Computed binder mutations against a pentapeptide repeat-containing protein from Wenxinia

The target is a pentapeptide repeat-containing protein from the bacterium Wenxinia; the sequence used may be only one domain of it. The binder is a 75-residue minibinder. Structures and changes in binding alike were computed with a prediction model, and nothing here was measured in the lab.

Target sequence: MTLPDLTPDCTRCDALCCSLLAFDEGEMFAFDKPAGQGCRHLCGTRCTVHDRLAEEGMHGCVRFDCQGAGQRLMQGLFAGQSWRDGPQVAERIASAFRDVRAVHAALDLLVLAGRLPLSAPAEADRRRLLSSLSADPADEAALAALATRAPEAHRFLRSLAGEVARGGAGR
Starting binder: QELPYYRFRRRRFRFDDYEDEGEDFEELLEWIKRNAKNPQEVVDVLEEMFEELDMPDDDEVDRLRLKFLIKFLEQ

In silico complex, binder last:
């Protein structure tokens, strides 16, 4: 099992979060941005206010972590393509971005759960889910199918919290 | 009430995802370390907090459960 890289590398990404994701002016963002439109702070593939996001009222950007979804797509299924290539391409990338993010969020939590004192059956289930969700899908349809399994991981993690709370039930 | 998260009821409770976790996270963790006697009490406090703050049952809530349990058990 080879775990995908869960650390963002924006040097290998096409600024997917700054372009594909919508946000509304309010407590978390200083202005409205529709999905598929490059942010006003975006220059090339870089956010010009990255080092002062909180000062610019971009608290949602401070909290956001794609967990490596951006570079995975732009180095894999969509290599050589860009959200700037047209609305249909942008929509396909946005859909895949949501799918990879769901998979990576589940993987990140499964990794974190390994720090808990798990029973042997719970550790086996954790490793099984990690292996399944670490698959490298060959196309967009396979990725979408993989993403439908993220809820299974979340159900396992919620039951696991209860098991650990009861003092590691297997003991 | 004596639980620290009640004083955050009327302001946005923040869990920043940077190296040291957020200020509210650290404050609640210190209270839990002083007051919870076992892991079940940690979960009970968190579930009460999630209900009081009307937090959705999403990835952030799952992450918080794991993080608090891990930190409590590491002491």
């Amino acid at each position: 099992m080879t775990l995908p890289d869960l650390t963002p590398d924006c040097t290998r990404c096409d600024a997917l979060c700054c372009s594909l994701l919508a946000f509304d002016e309010g407590e978390m963002f200083a202005f409205d941005k529709p999905a598929g439109q490059g942010c006003r702070h975006l220059c090339g593939t870089r956010c010009t206010v990255h080092d002062r996001l909180a000062e610019e009222g971009m608290h949602g950007c401070v909290r956001f972590d794609c967990q490596g979804a951006g570079q995975r797509l732009m180095q894999g299924l969509f290599a050589g393509q860009s959200w700037r290539d047209g609305p249909q391409v942008a929509e396909r990338i946005a859909s895949a971005f949501r799918d990879v993010r769901a998979v990576h969020a589940a993987l990140d939590l499964l990794v974190l759960a390994g720090r808990l004192p798990l029973s042997a059956p719970a550790e086996a289930d954790r490793r099984r889910l990690l292996s399944s969700l670490s698959a490298d899908p060959a196309d967009e349809a396979a990725l979408a199918a993989l993403a439908t399994r993220a809820p299974e991981a979340h159900r396992f993690l919620r039951s696991l919290a209860g098991e650990v709370a009861r003092g590691g039930a297997g003991r | 009430q004596e639980l620290p998260y009640y004083r955050f009821r009327r302001r946005r409770f923040r869990f920043d995802d940077y190296e040291d976790e957020g200020e509210d996270f650290e404050e609640l963790l210190e209270w839990i370390k002083r007051n919870a006697k076992n892991p079940q009490e940690v979960v009970d406090v968190l579930e009460e907090m999630f209900e009081e703050l009307d937090m959705p049952d999403d990835d952030e809530v799952d992450r918080l459960r794991l993080k608090f349990l891990i930190k409590f058990l590491e002491q």

The site on the target is mostly helical. Leu109, Leu112, Ala113, Leu157, Ala161 and Val164 offer an apolar surface, and around it sit Arg63, Arg115 and Arg158, with Asp108 and His154 as further polar partners. Loop residues, among them Met28, Leu116 and Pro117, line the edges. In the starting model, the binder's helix 5 supplied most of the contacts: Leu66, Leu69, Ile70 and Leu73 faced the apolar surface, while Asp62, Arg63 and Glu74 paired with charged target residues. Helix 4 added Pro39, Gln40 and Val43 near target Ala165. Both chains have an Arg63, so each is named by its chain below.

The first mutant combined L66F and E74Q, both in helix 5. Leu66 had packed against target Leu109, Leu112 and Ala113, and Glu74 had formed a salt bridge with Arg115. The double mutant was computed to be strongly unfavorable. Phe66 reached Leu116 and Leu157 but left Leu109, Gln74 hardly met Arg115, and the pose shifted. The lost charge pairing may have contributed, but the two mutations cannot be separated.

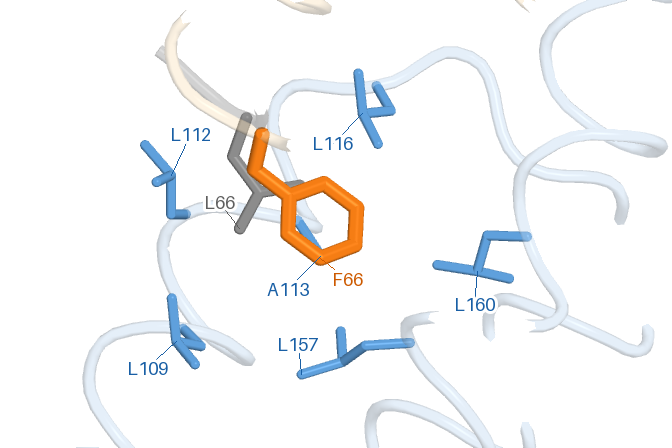
Close-up of L66F, with the old side chain in gray, the new one in orange and target residues Leu109, Leu112, Ala113, Leu116, Leu157 and Leu160 in blue. In every panel, a dashed line is a polar contact in that particular model; some don't hold up in repeat predictions, and the text doesn't count them.

Next, again on the starting design, came R65T in helix 5. Arg65 had made only marginal contact with target Arg158 and Ala161. Predicted binding was weaker. Thr65 kept a faint touch on Ala161 alone, and the salt bridge to Arg158 passed from binder Asp57 to its neighbor Asp58. A likely reason is that threonine is too short to reach what arginine could.

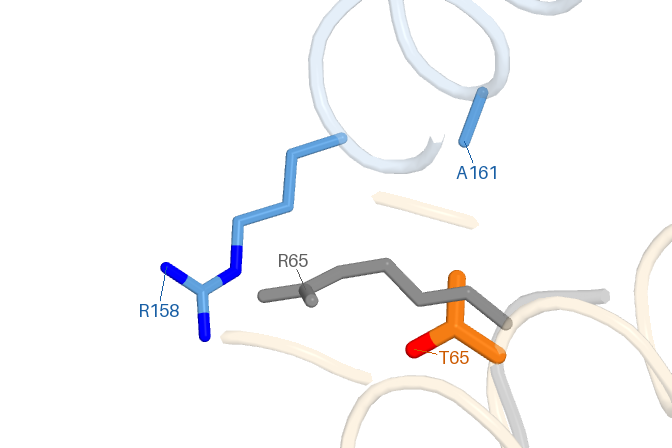
Close-up of R65T, with target residues Arg158 and Ala161.

The following mutant paired D58E with D62L, one helical turn apart. Asp58 had no steady partner on the target, whereas Asp62 had a hydrogen bond to His154 and a salt bridge with Arg158. The pair was predicted to stabilize the complex, and it became the current lead. Glu58 now packed against His154 and took up a salt bridge with Arg158, while Leu62 settled among Leu109, His154, Leu157 and Arg158. The inference is that the pair kept a negative charge for Arg158 while giving the target's leucines an apolar partner, though the share owed to each mutation is unknown.

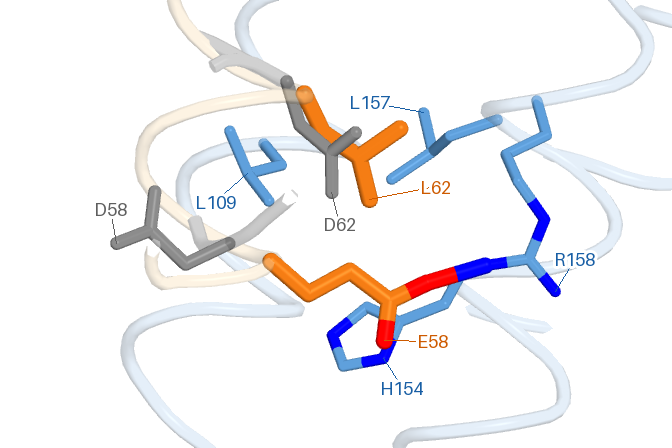
Close-up of D58E and D62L, with target residues Leu109, His154, Leu157 and Arg158.

On this lead, L69E was tried alone. Leu69, in the middle of helix 5, had packed on target Ala161. The mutant was much less likely to bind, by the model, which no longer placed the binder with any confidence. Glutamate probably puts a charge where the target offers an apolar surface.

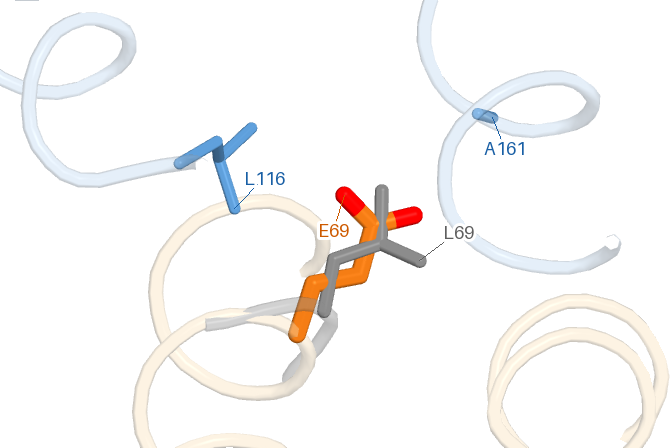
Close-up of L69E, with target residues Leu116 and Ala161.

K67L and L73V were then made together. Lys67 had only grazed target Leu112, and Leu73, near the end of helix 5, had packed on Pro117 and Val164. Predicted binding was essentially unchanged, so the lead stayed as it was. Leu67 now packed on Leu112, while Val73 kept Pro117 but lost Val164. The smaller valine may have offset what Leu67 gained, but the pair does not show this directly.

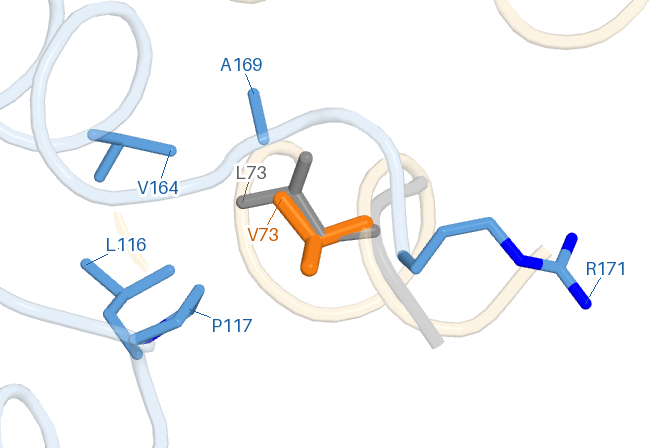
Close-up of L73V, with target residues Leu116, Pro117, Val164, Ala169 and Arg171.

D16E moved attention to helix 2, where Asp16 had made slight contact with target Arg63. This single mutation was computed to be favorable, and the mutant replaced the current lead, now carrying D16E, D58E and D62L. Glu16 packed on target Arg63. Glutamate has the same charge as aspartate on a longer side chain, which probably let it reach the arginine better.

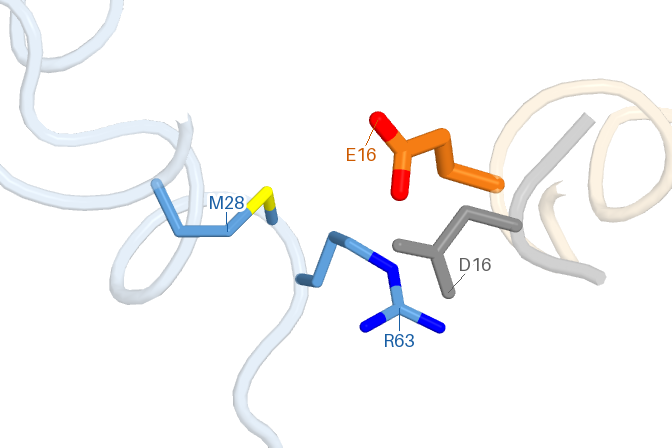
Close-up of D16E, with target residues Met28 and Arg63.

With that lead, E58F and I70F were introduced together. Glu58 had packed on His154 and held its salt bridge with Arg158; Ile70 had packed on Leu112, Arg115 and Leu116. The double mutant was predicted to destabilize the complex severely, and no reliable placement of the binder came out, so there are no new contacts to read. Phenylalanine cannot supply the charge that Glu58 gave Arg158, which may be part of the reason; the effect of I70F is not isolated.

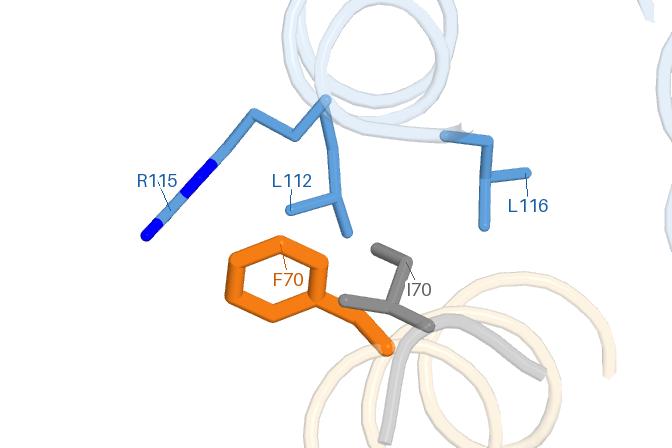
Close-up of I70F, with target residues Leu112, Arg115 and Leu116.

Position 65 was revisited with R65D. In the current lead, the Arg65 side chain formed a hydrogen bond to the backbone of target Arg158. Predicted binding was weaker. Asp65 found no steady partner, and the salt bridge between binder Glu19 and target Arg63 also disappeared. As with threonine at this position, the shorter side chain probably could not span the distance.

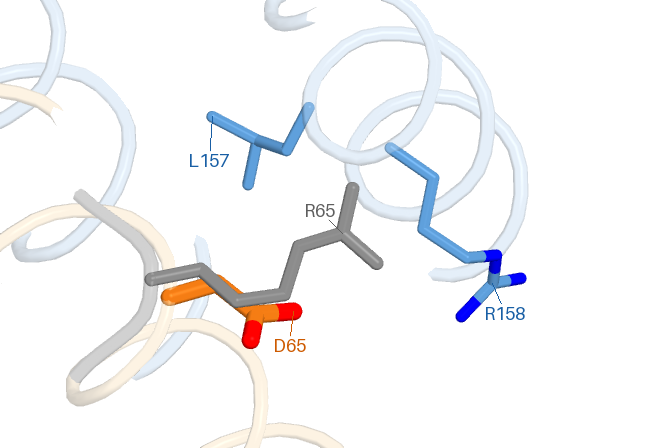
Close-up of R65D, with target residues Leu157 and Arg158.

K67L was next tested by itself. Lys67 still had only a glancing contact with target Leu112. The mutant was less likely to bind, by the model, even though Leu67 packed on Leu112 more fully. The contacts do not explain the loss.

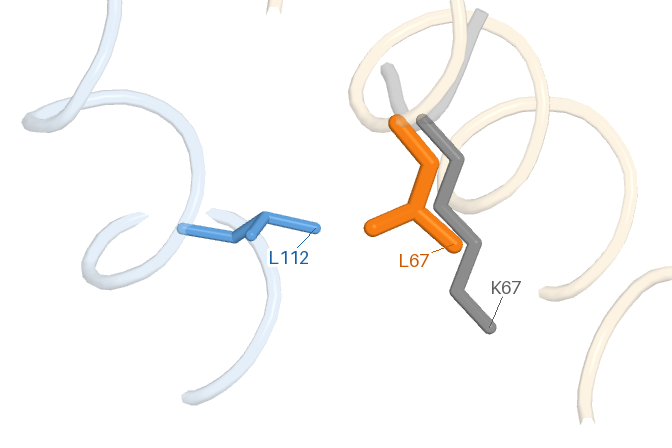
Close-up of K67L, with target residue Leu112.

Helix 4 was changed through Q40H and V43F. Gln40 had lightly touched target Ala161 and Gly162, and Val43 had packed on Ala161. Together the mutations were computed to be highly unfavorable. His40 packed on Ala165 and Phe43 stayed on Ala161, but the pose shifted and Arg65 lost its hydrogen bond to the backbone of Arg158. The larger aromatic side chains may have pushed the helix out of place, though neither can be singled out.

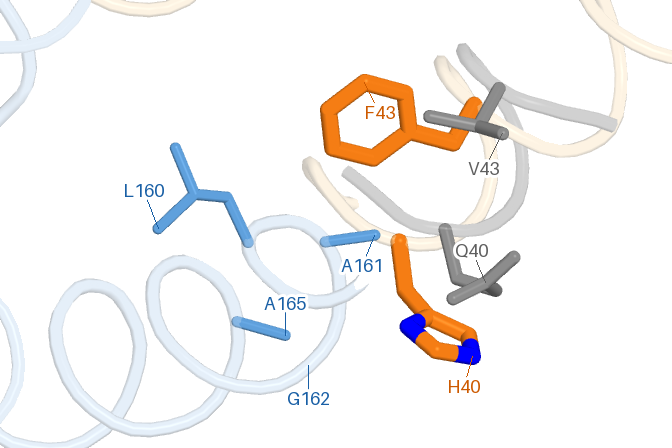
Close-up of Q40H and V43F, with target residues Leu160, Ala161, Gly162 and Ala165.

L73Y then put an aromatic residue where Leu73 had packed on target Pro117 and Val164. The mutation was predicted to destabilize the complex. Tyr73 packed on the same two residues, so the listed contacts give no reason for the loss.

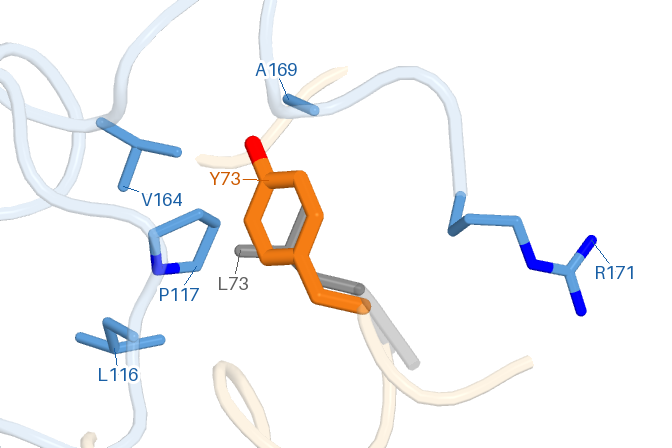
Close-up of L73Y, with target residues Leu116, Pro117, Val164, Ala169 and Arg171.

The next mutant joined R14A to E58W. Arg14, in a loop, had only a faint contact with target Glu27, while Glu58 had packed on His154 and bridged Arg158. Predicted binding was far weaker. Ala14 touched nothing steadily, and Trp58 packed on Arg158 but lost both His154 and the salt bridge. The missing negative charge beside Arg158 is a plausible cause, as it was for phenylalanine here, but R14A was also present.

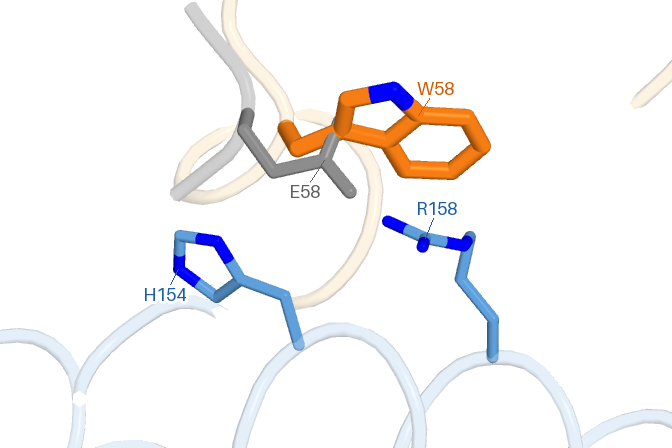
Close-up of E58W, with target residues His154 and Arg158.

I70R was made alone. Ile70 had packed on target Leu112, Arg115 and Leu116. The model computed this mutation to be very unfavorable. The binder adopted a different pose, in which Arg70 had no steady contact with the target. A positive charge is probably a poor fit beside the two leucines and Arg115.

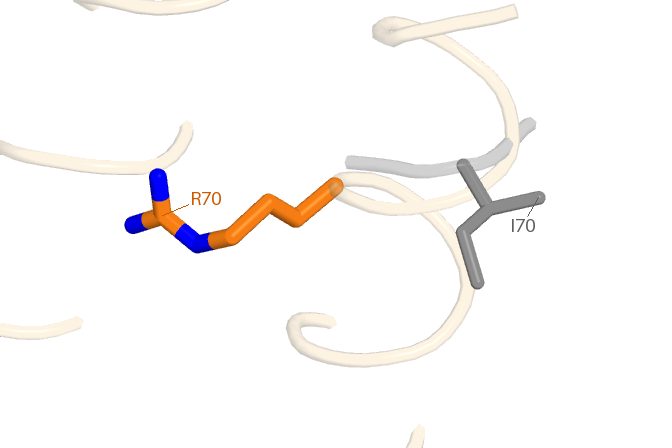
Close-up of I70R, with the old binder laid onto the new pose and no target residue close enough to be drawn.

V61Q and R63E followed in helix 5. Val61 had no steady contact, whereas binder Arg63 had a salt bridge with target Asp108 and packed on Leu109. The mutant was less likely to bind, by the model. Gln61 remained without a partner; Glu63 still packed on Leu109 but now set a like charge near Asp108. The pose shifted, and binder Glu16 and Glu19 lost their contacts with target Arg63. The charge reversal at position 63 is the likelier cause, although the mutations came together.

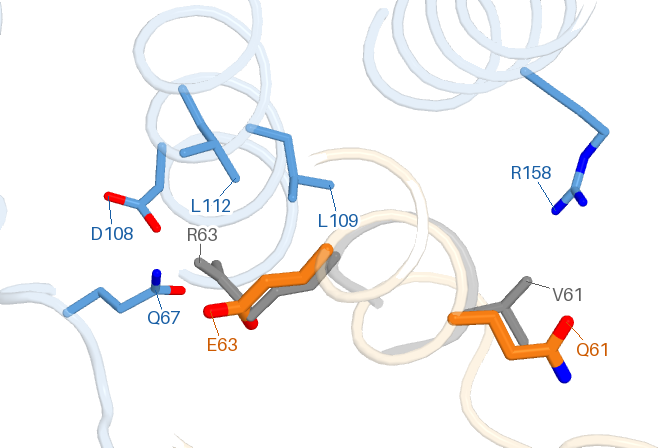
Close-up of V61Q and R63E, with target residues Gln67, Asp108, Leu109, Leu112 and Arg158.

K67L returned beside Q1P. Gln1 had no steady contact, and Lys67 had grazed target Leu112. Predicted binding was again weaker. Pro1 also touched nothing steadily, and Leu67 packed on Leu112, while the salt bridges from binder Glu19 and Glu60 to target Arg63 were lost. Those losses may matter, but they do not show which mutation was responsible.

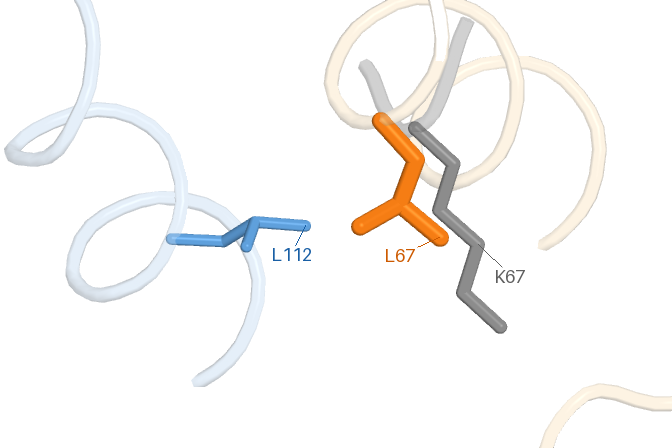
Close-up of K67L, made together with Q1P, with target residue Leu112.

Q40E and R63E were then combined. Gln40 had lightly touched target Ala161 and Gly162, and binder Arg63 had bridged Asp108 and packed on Leu109. The pair was predicted to destabilize the complex badly. Glu40 packed on Ala161, Gly162 and Ala165, but Glu63 kept only Leu109, the pose shifted, and binder Glu16 and Glu19 again lost target Arg63. Loss of the positive charge facing Asp108 is a reasonable explanation, with Q40E a possible contributor.

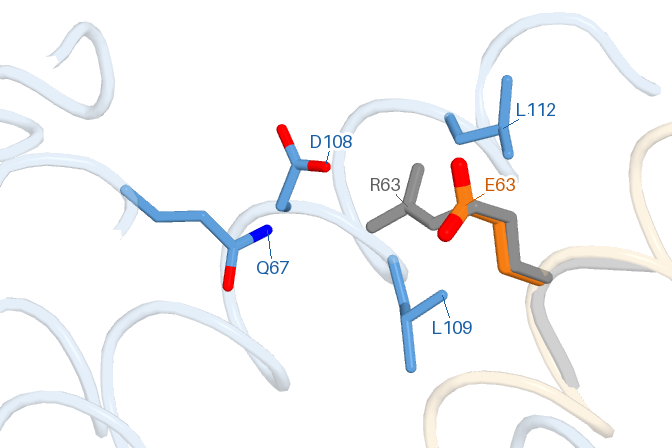
Close-up of R63E, made together with Q40E, with target residues Gln67, Asp108, Leu109 and Leu112.

That was the last mutant, and the overall best was the lead carrying D16E, D58E and D62L. Its predicted binding was much stronger than that of the starting design, and its modelled interface was confident.

Final binder: QELPYYRFRRRRFRFEDYEDEGEDFEELLEWIKRNAKNPQEVVDVLEEMFEELDMPDEDEVLRLRLKFLIKFLEQ

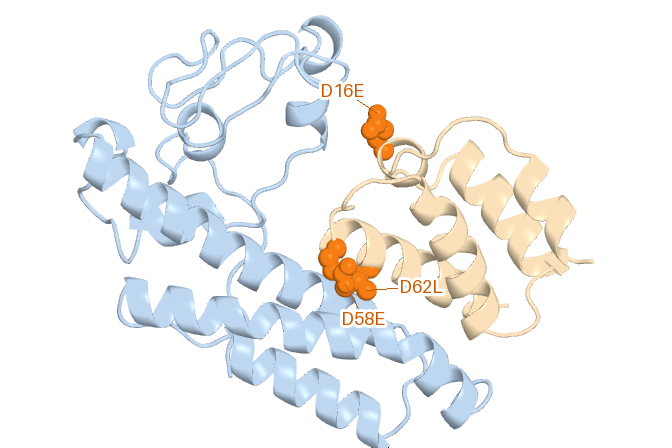
The whole final complex, with the target in pale blue, the binder in pale orange and the side chains that differ from the start as orange spheres.

Taken together, the predictions favor a binder that lays an apolar stripe along helix 5 and surrounds it with matched charges. Leu69 and Ile70 have the clearest support, since a charged residue at either one, tested alone, was strongly unfavorable. Leu62 and Leu66 appear to suit the target's leucines, but the evidence for both comes from paired mutations. At position 73, leucine did better than tyrosine; valine was tried only in a pair that changed little.

The target's arginines call for negative partners: Glu16 for Arg63, supported by a single mutation, and Glu58 for Arg158, where both aromatic replacements did badly, though always in pairs. Binder Arg63 should probably stay positive to face Asp108, and Arg65 should stay long, since threonine and aspartate each did worse alone. The predictions advise against charges in the apolar stripe, and suggest caution with bulky aromatics in helix 4. They also warn that added contact is not enough: leucine at position 67 packed better on Leu112, yet never improved predicted binding.